Designing an antibody Fv against a CBS domain-containing protein from Nitrospinaceae

Target sequence: MFEKLKAIKVSTVMTQPVVCSSADTSARDILEKLNSSGFSGMPICEENIVLGIVSEKDIMQLLLQGKSLSSTFASEFMTRDVITADQNCYMLSVVKSFIDNQILRLPITDQGKLVGIITRHDLLKFILDATPEFSLVP

Starting Fv, with VH and VL each numbered sequentially: VH: EVQLVQSGAEVKKPGESLKISCKGSGYSFKYFYIGWVRQMPGKGLEWMGIIYPGDSETRYSPSFQGQVTISADKSISTAYLQWSSLKASDTAMYYCARVINTEKMLDFWGQGTLVTVSS VL: DIQMTQSPSSLSASVGDRVTITCRASQSINAYLNWYQQKPGKAPKLLIYAASSLFSGVPSRFSGSGSGTDFTLTISSLQPEDFATYYCQQGLTYPLTFGQGTKVEVK

All structures and binding changes here are computed predictions, and none has been confirmed by measurement.

Problem. VH R98, in CDR-H3, only grazes target I49. Is R98E predicted to weaken or strengthen the Fv's grip?

Solution. It greatly weakens the predicted grip, and the starting design remains the parent sequence. The candidate has no reliable binding pose. Reversing the charge near acidic target E47 may cause repulsion, or the arginine may be needed to support the loop.

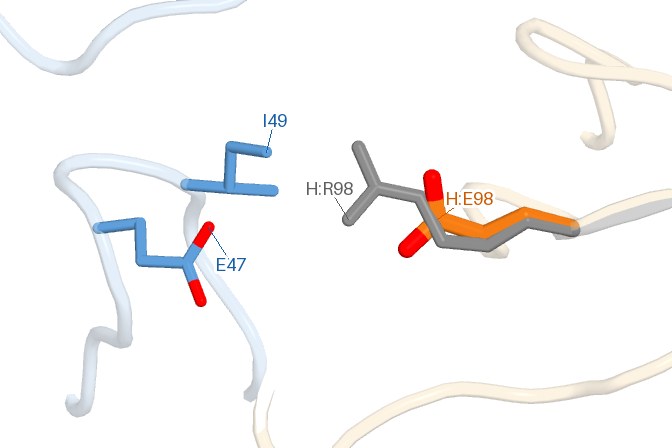
VH R98E overlaid on the parent's pose near target E47 and I49, with the old side chain gray, the new one orange and target residues blue. Dashes in these pictures mark polar contacts in a single prediction; a bond that most other predictions lack is treated as absent in the text.

Problem. VL Y32, in CDR-L1, has marginal contact with target I83. Say whether Y32K hurts or helps predicted binding.

Solution. Neither, so the parent sequence stays. The lysine hydrogen-bonds to the backbone of target T84, but an exposed bond may gain little over bonding to water.

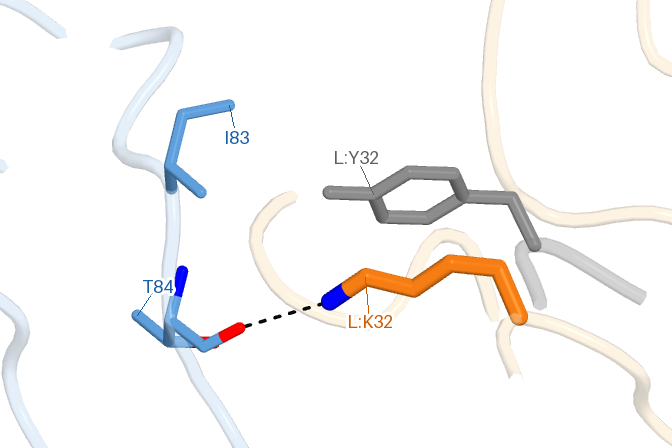
VL Y32K beside target I83 and T84.

Problem. VH N101, in CDR-H3, hydrogen-bonds to target D81 and the R80 backbone. Framework residue VL Y49 rests on target Q111 and bonds to the backbone of Q111 and G112. Is modelled binding worse or better with VH N101H + VL Y49I?

Solution. Better, and this candidate becomes the parent sequence. VH H101 keeps the bond to target D81, VL I49 keeps only the packing on target Q111, and VH T102 gains a bond to the target V50 backbone. The smaller residue at VL 49 may let the Fv sit more comfortably, but this comparison cannot divide the credit between the mutations.

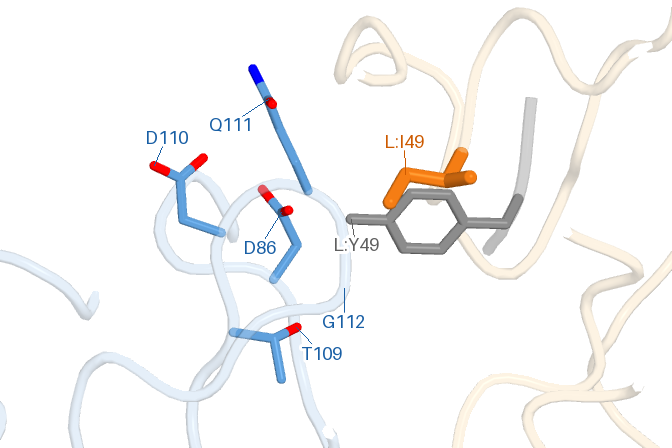
VL Y49I near target D86, Q111 and G112.

Problem. Framework residue VL I49 lies against target Q111. After the I49N mutation, does predicted binding go down?

Solution. No, it stays about level, and isoleucine is retained. The asparagine only brushes target D86 and Q111, while VL S53 gains a bond to target N88, and VL F55 and S56 engage target Q111. These neighbours may make up for the lost packing.

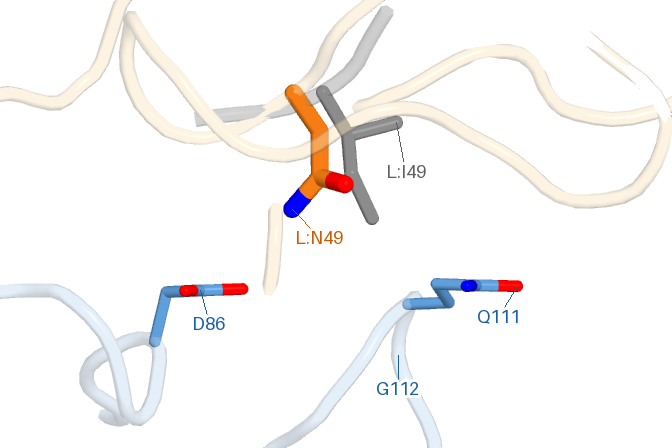
VL I49N near target D86, Q111 and G112.

Problem. VH T102, in CDR-H3, sits against target V50, V82 and T84 and hydrogen-bonds to the V50 backbone. Suppose T102R is introduced. What happens to predicted binding?

Solution. It decreases sharply, and the mutation is dropped. No trustworthy pose emerges. A long, charged side chain probably cannot fit this snug, partly hydrophobic spot.

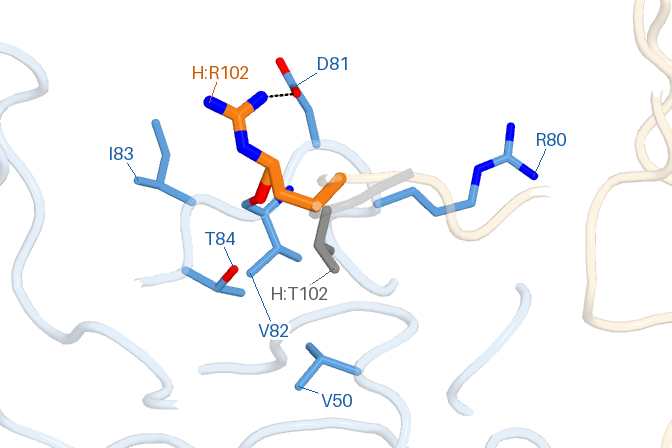
VH T102R among target V50, V82 and T84.

Problem. VH F32, in CDR-H1, leans on target E46, I49 and L51. Is F32K expected to be deleterious to binding?

Solution. No, it is predicted to be roughly neutral, and the parent sequence stands. The lysine forms a salt bridge with target E46 while its carbon chain covers I49 and L51. VL S53 and S56 gain bonds to target N88 and Q111, but VH Y31 loses packing on target D24 and VH T102 its bond to target V50. The gains and losses appear to cancel.

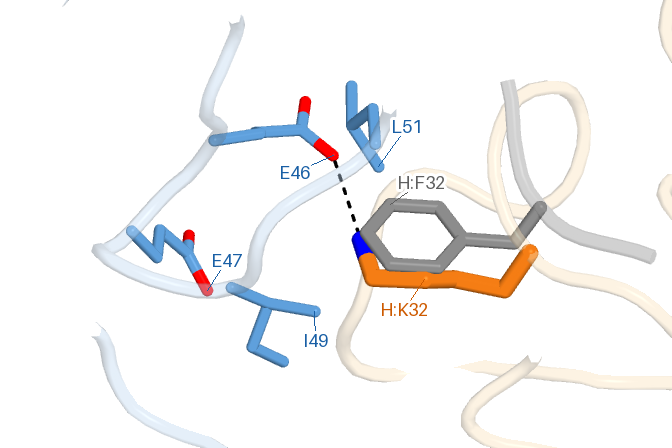
VH F32K beside target E46, I49 and L51.

Problem. With VH F32 still against target E46, I49 and L51, does F32M weaken or strengthen the modelled grip?

Solution. It strengthens the modelled grip, and M32 joins the parent sequence. The methionine packs on target I49 alone. The main shifts elsewhere match those with lysine, so they do not explain the gain. A flexible, uncharged side chain may suit this hydrophobic patch better than a rigid ring or a charge.

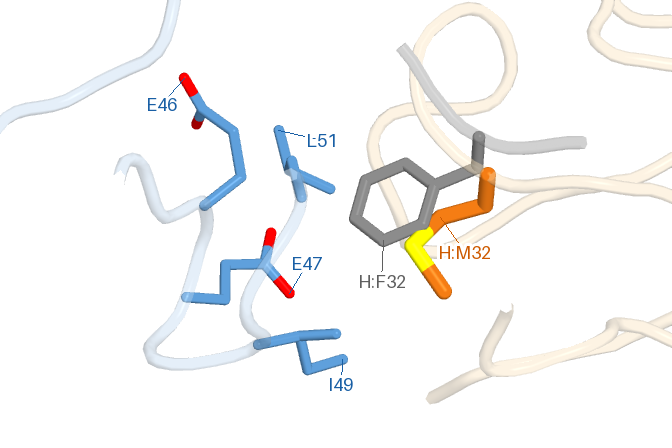
VH F32M beside target E46, I49 and L51.

Problem. VH E103, in CDR-H3, hydrogen-bonds to target T84 and T109 and presses against T109. Say whether E103A hurts or helps computed binding.

Solution. It helps, and A103 is carried forward. The alanine hardly reaches target T84, but VH H101 now packs on target L51 and V82, and VH M32 reaches L51 too. VH H101 and R59 lose their links to target D81, and VH Y33 its packing on target R80. Removing a long acidic side chain near target D86 plausibly lets the loop settle, with VH T102 taking over the bonds to target T84 and T109.

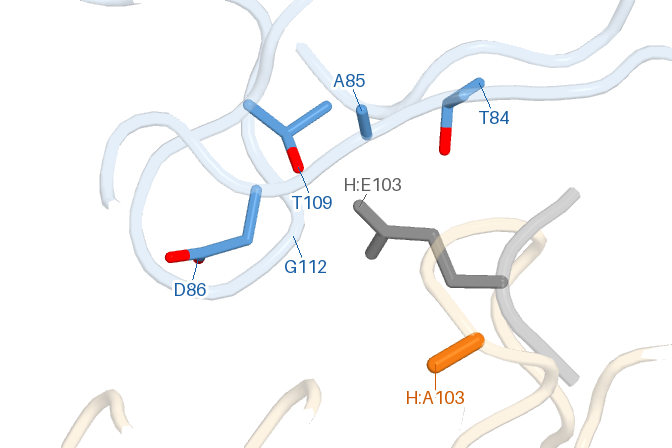
VH E103A near target T84, D86 and T109.

Problem. VH G26 and Y27, in CDR-H1, both skim target E47. Is predicted binding worse or better with G26D + Y27R?

Solution. Far worse, so neither mutation is kept. The model cannot place this candidate with confidence. Losing a flexible glycine and an aromatic residue may distort the loop, and the aspartate may repel target E47, but neither mutation can be blamed alone.

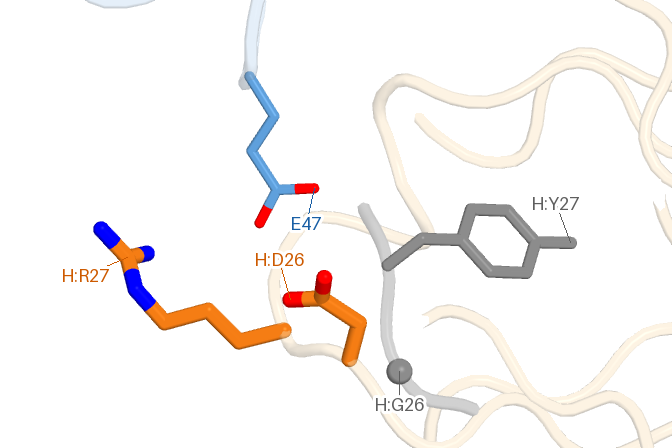
VH G26D + Y27R near target E47.

Problem. VL A31, in CDR-L1, lies just within reach of target C89 and S93. Does predicted binding go down after A31L?

Solution. Yes, it goes down, and alanine stays. The leucine packs on target C89, but contacts rearrange across VH: M32 leaves target L51, H101 leaves target V82, and T102 trades a bond to target T84 for one to V50. The added bulk may nudge the whole Fv out of position.

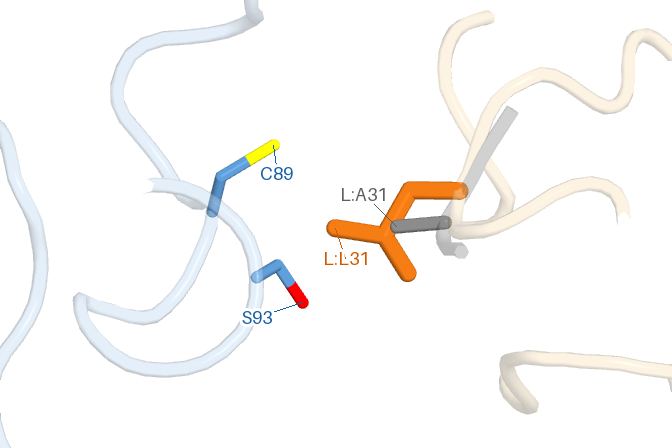
VL A31L beside target C89 and S93.

Problem. VH Y31, in CDR-H1, spreads across target A23, E46, L51 and S75 and hydrogen-bonds to D24. What happens to modelled binding if Y31V is introduced?

Solution. It decreases, and the parent sequence is unchanged. Valine keeps only the contact with target L51. It seems too short to cover this broad patch, and it has no hydroxyl to offer target D24.

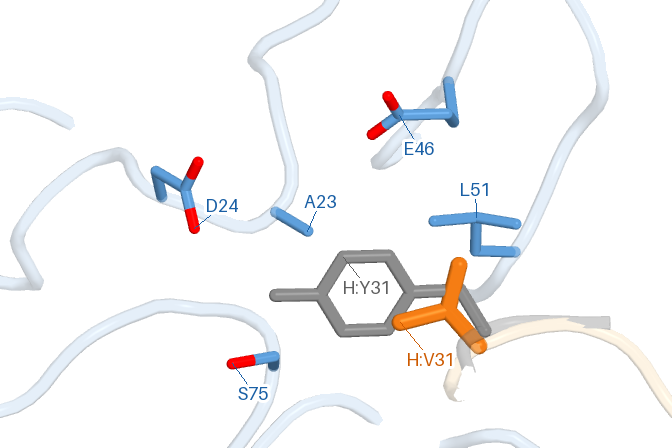
VH Y31V with target A23, D24, E46, L51 and S75.

Problem. In the current parent sequence, VH T102 hydrogen-bonds to target T84 and T109 and rests on D86. Is T102I deleterious to predicted binding?

Solution. Yes, severely, and threonine stays. The isoleucine packs on target V50 and T84 without those bonds. VH S28 and M32 gain contacts with target E46, while VL N30 loses its hold on target S93, suggesting that the Fv shifts. Together with the arginine result, this points to a need for a small polar side chain.

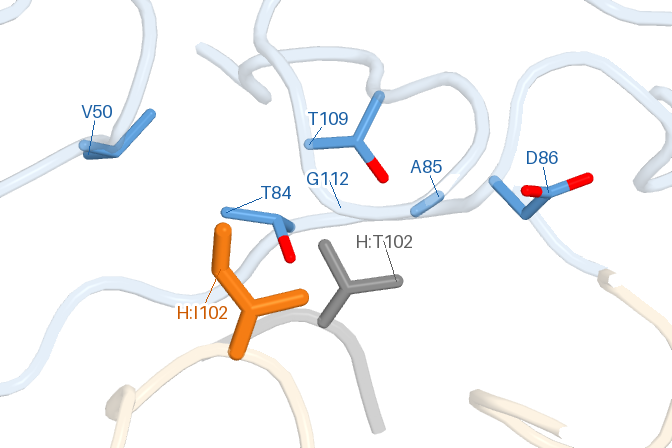
VH T102I near target V50, T84, D86 and T109.

Problem. VH H101 now packs on target L51 and V82 and bonds to the backbone of L51 and R80. VL Y32 now hydrogen-bonds to target S97. Does VH H101N + VL Y32R weaken or strengthen the predicted grip?

Solution. The pair weakens it in the prediction and is set aside. The asparagine keeps only the bond to target R80, and the arginine bonds to the target T84 backbone instead of S97. VH T102 also slides from target D86 toward V50 and V82. Losing the histidine ring's packing is a plausible cause, though the arginine may contribute.

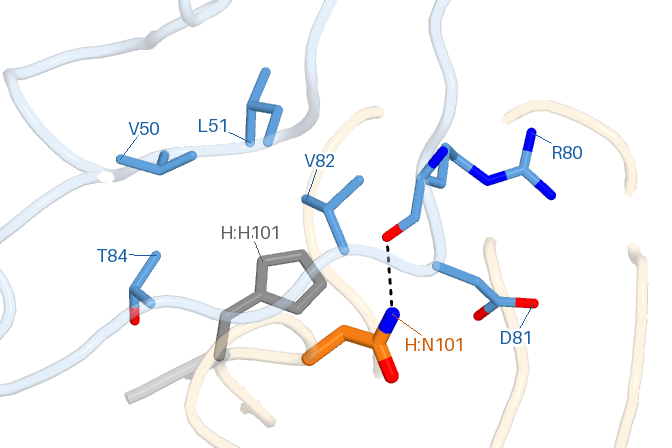
VH H101N near target L51, R80 and V82.

Problem. VH Y31 covers target A23, E46, L51 and S75 and bonds to D24. Say whether Y31F hurts or helps modelled binding.

Solution. It hurts, so tyrosine is retained. Phenylalanine preserves the ring's packing but cannot bond to target D24. VH M32 and H101 also lose packing on target L51 and V82, respectively. Since valine and phenylalanine both lack the hydroxyl, its bond probably helps hold the Fv in register.

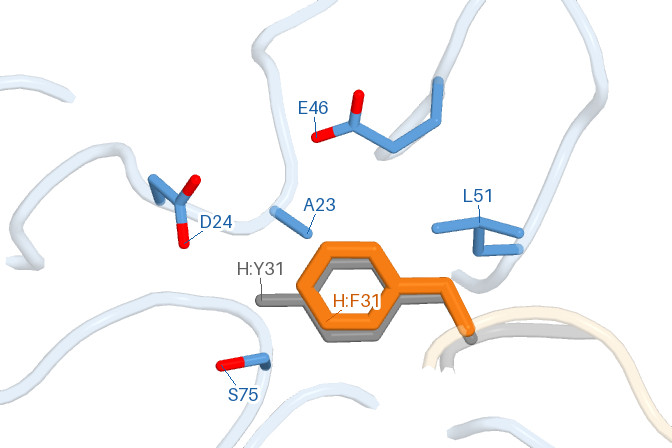
VH Y31F with target A23, D24, E46, L51 and S75.

Problem. VH Y33, in CDR-H1, hydrogen-bonds to target R80, and VL S53, in CDR-L2, to target D86 and N88. Is computed binding worse or better with VH Y33L + VL S53A?

Solution. Worse, and the parent sequence holds. The leucine finds no lasting contact, the alanine only skirts target D86 and N88, and VL N30 lets go of target S93. Each mutation removes a hydroxyl facing polar partners, so either or both could be responsible.

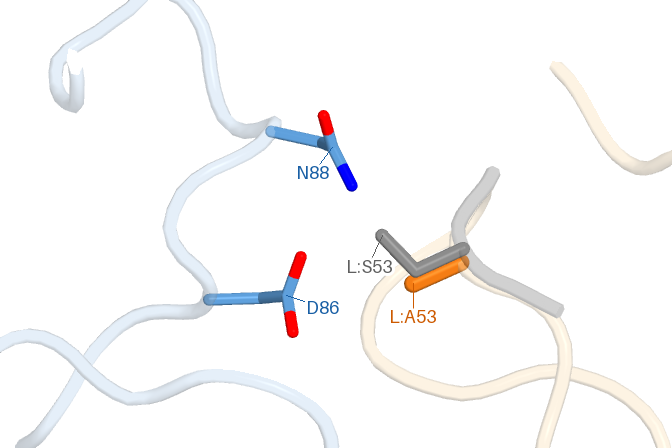
VL S53A beside target D86 and N88.

Problem. VL N30, in CDR-L1, nestles against target S93 and hydrogen-bonds to S93 and S97 on a helix. After N30D, does predicted binding go down?

Solution. Yes, it goes down, and asparagine stays. Aspartate has almost the same shape, but it cannot donate a side-chain hydrogen bond and puts a negative charge close to target D100. Repulsion is a likely cause.

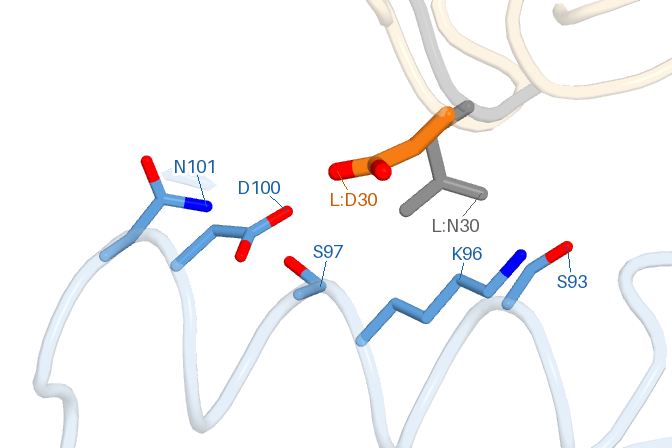
VL N30D near target S93, S97 and D100.

Problem. Framework residue VL I49 packs against target Q111. Suppose I49Y restores the starting residue. What happens to predicted binding?

Solution. It decreases greatly, and isoleucine stays. The tyrosine packs on and hydrogen-bonds to both target D86 and Q111, while VH T102 loses its packing on D86. More contacts here do not bring a better prediction. Since isoleucine and asparagine fare alike, the ring may simply crowd CDR-H3. This also suggests that VL Y49I contributes to the earlier paired gain.

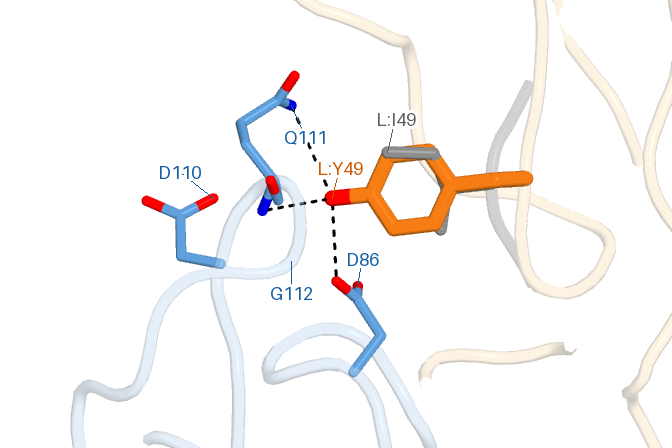
VL I49Y near target D86, Q111 and G112.

The best design overall carries VH F32M + N101H + E103A and VL Y49I. It has a confidently modelled interface and is predicted to bind far better than the starting Fv.

Final sequence: VH: EVQLVQSGAEVKKPGESLKISCKGSGYSFKYMYIGWVRQMPGKGLEWMGIIYPGDSETRYSPSFQGQVTISADKSISTAYLQWSSLKASDTAMYYCARVIHTAKMLDFWGQGTLVTVSS VL: DIQMTQSPSSLSASVGDRVTITCRASQSINAYLNWYQQKPGKAPKLLIIAASSLFSGVPSRFSGSGSGTDFTLTISSLQPEDFATYYCQQGLTYPLTFGQGTKVEVK

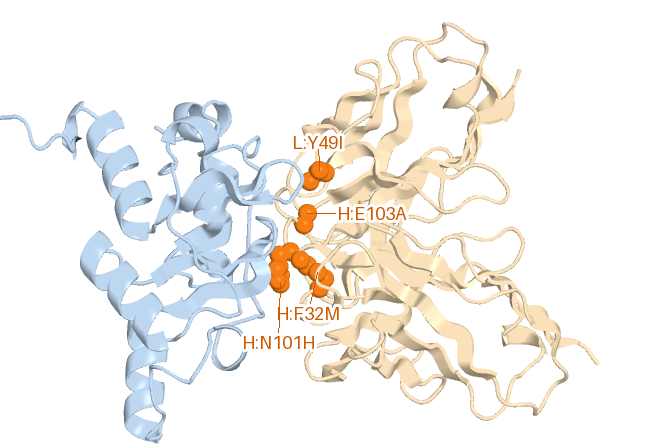
The whole final complex, with the target pale blue, the Fv pale orange and the side chains that differ from the start as orange spheres.

For this target, the predictions favor tyrosine at VH 31, with its ring over target A23, E46, L51 and S75 and its hydroxyl on D24. They favor flexible, nonpolar methionine at VH 32 against target I49 and L51. In CDR-H3, they favor a small polar threonine at VH 102 for target T84 and T109, with alanine at VH 103 leaving room. Histidine at VH 101 fits against target L51 and V82, though it is only ever changed alongside another residue.

Target R80 is held by VH Y33, Y52, D55 and E57, of which the last three are untested. On VL, the predictions favor a neutral amide at position 30 for target S93 and S97, a small residue at 31 and a medium-sized one at 49. VL S53 supplies a hydroxyl for target D86 and N88, although its contribution is not isolated.

The predictions disfavor extra bulk at VH 102, VL 31 and VL 49, loss of the VH Y31 hydroxyl, and negative charge at VL 30 or VH 98. They also argue against replacing VH G26 and Y27 together with charged residues. A new contact appears worthwhile only when the rest of the interface can stay well seated.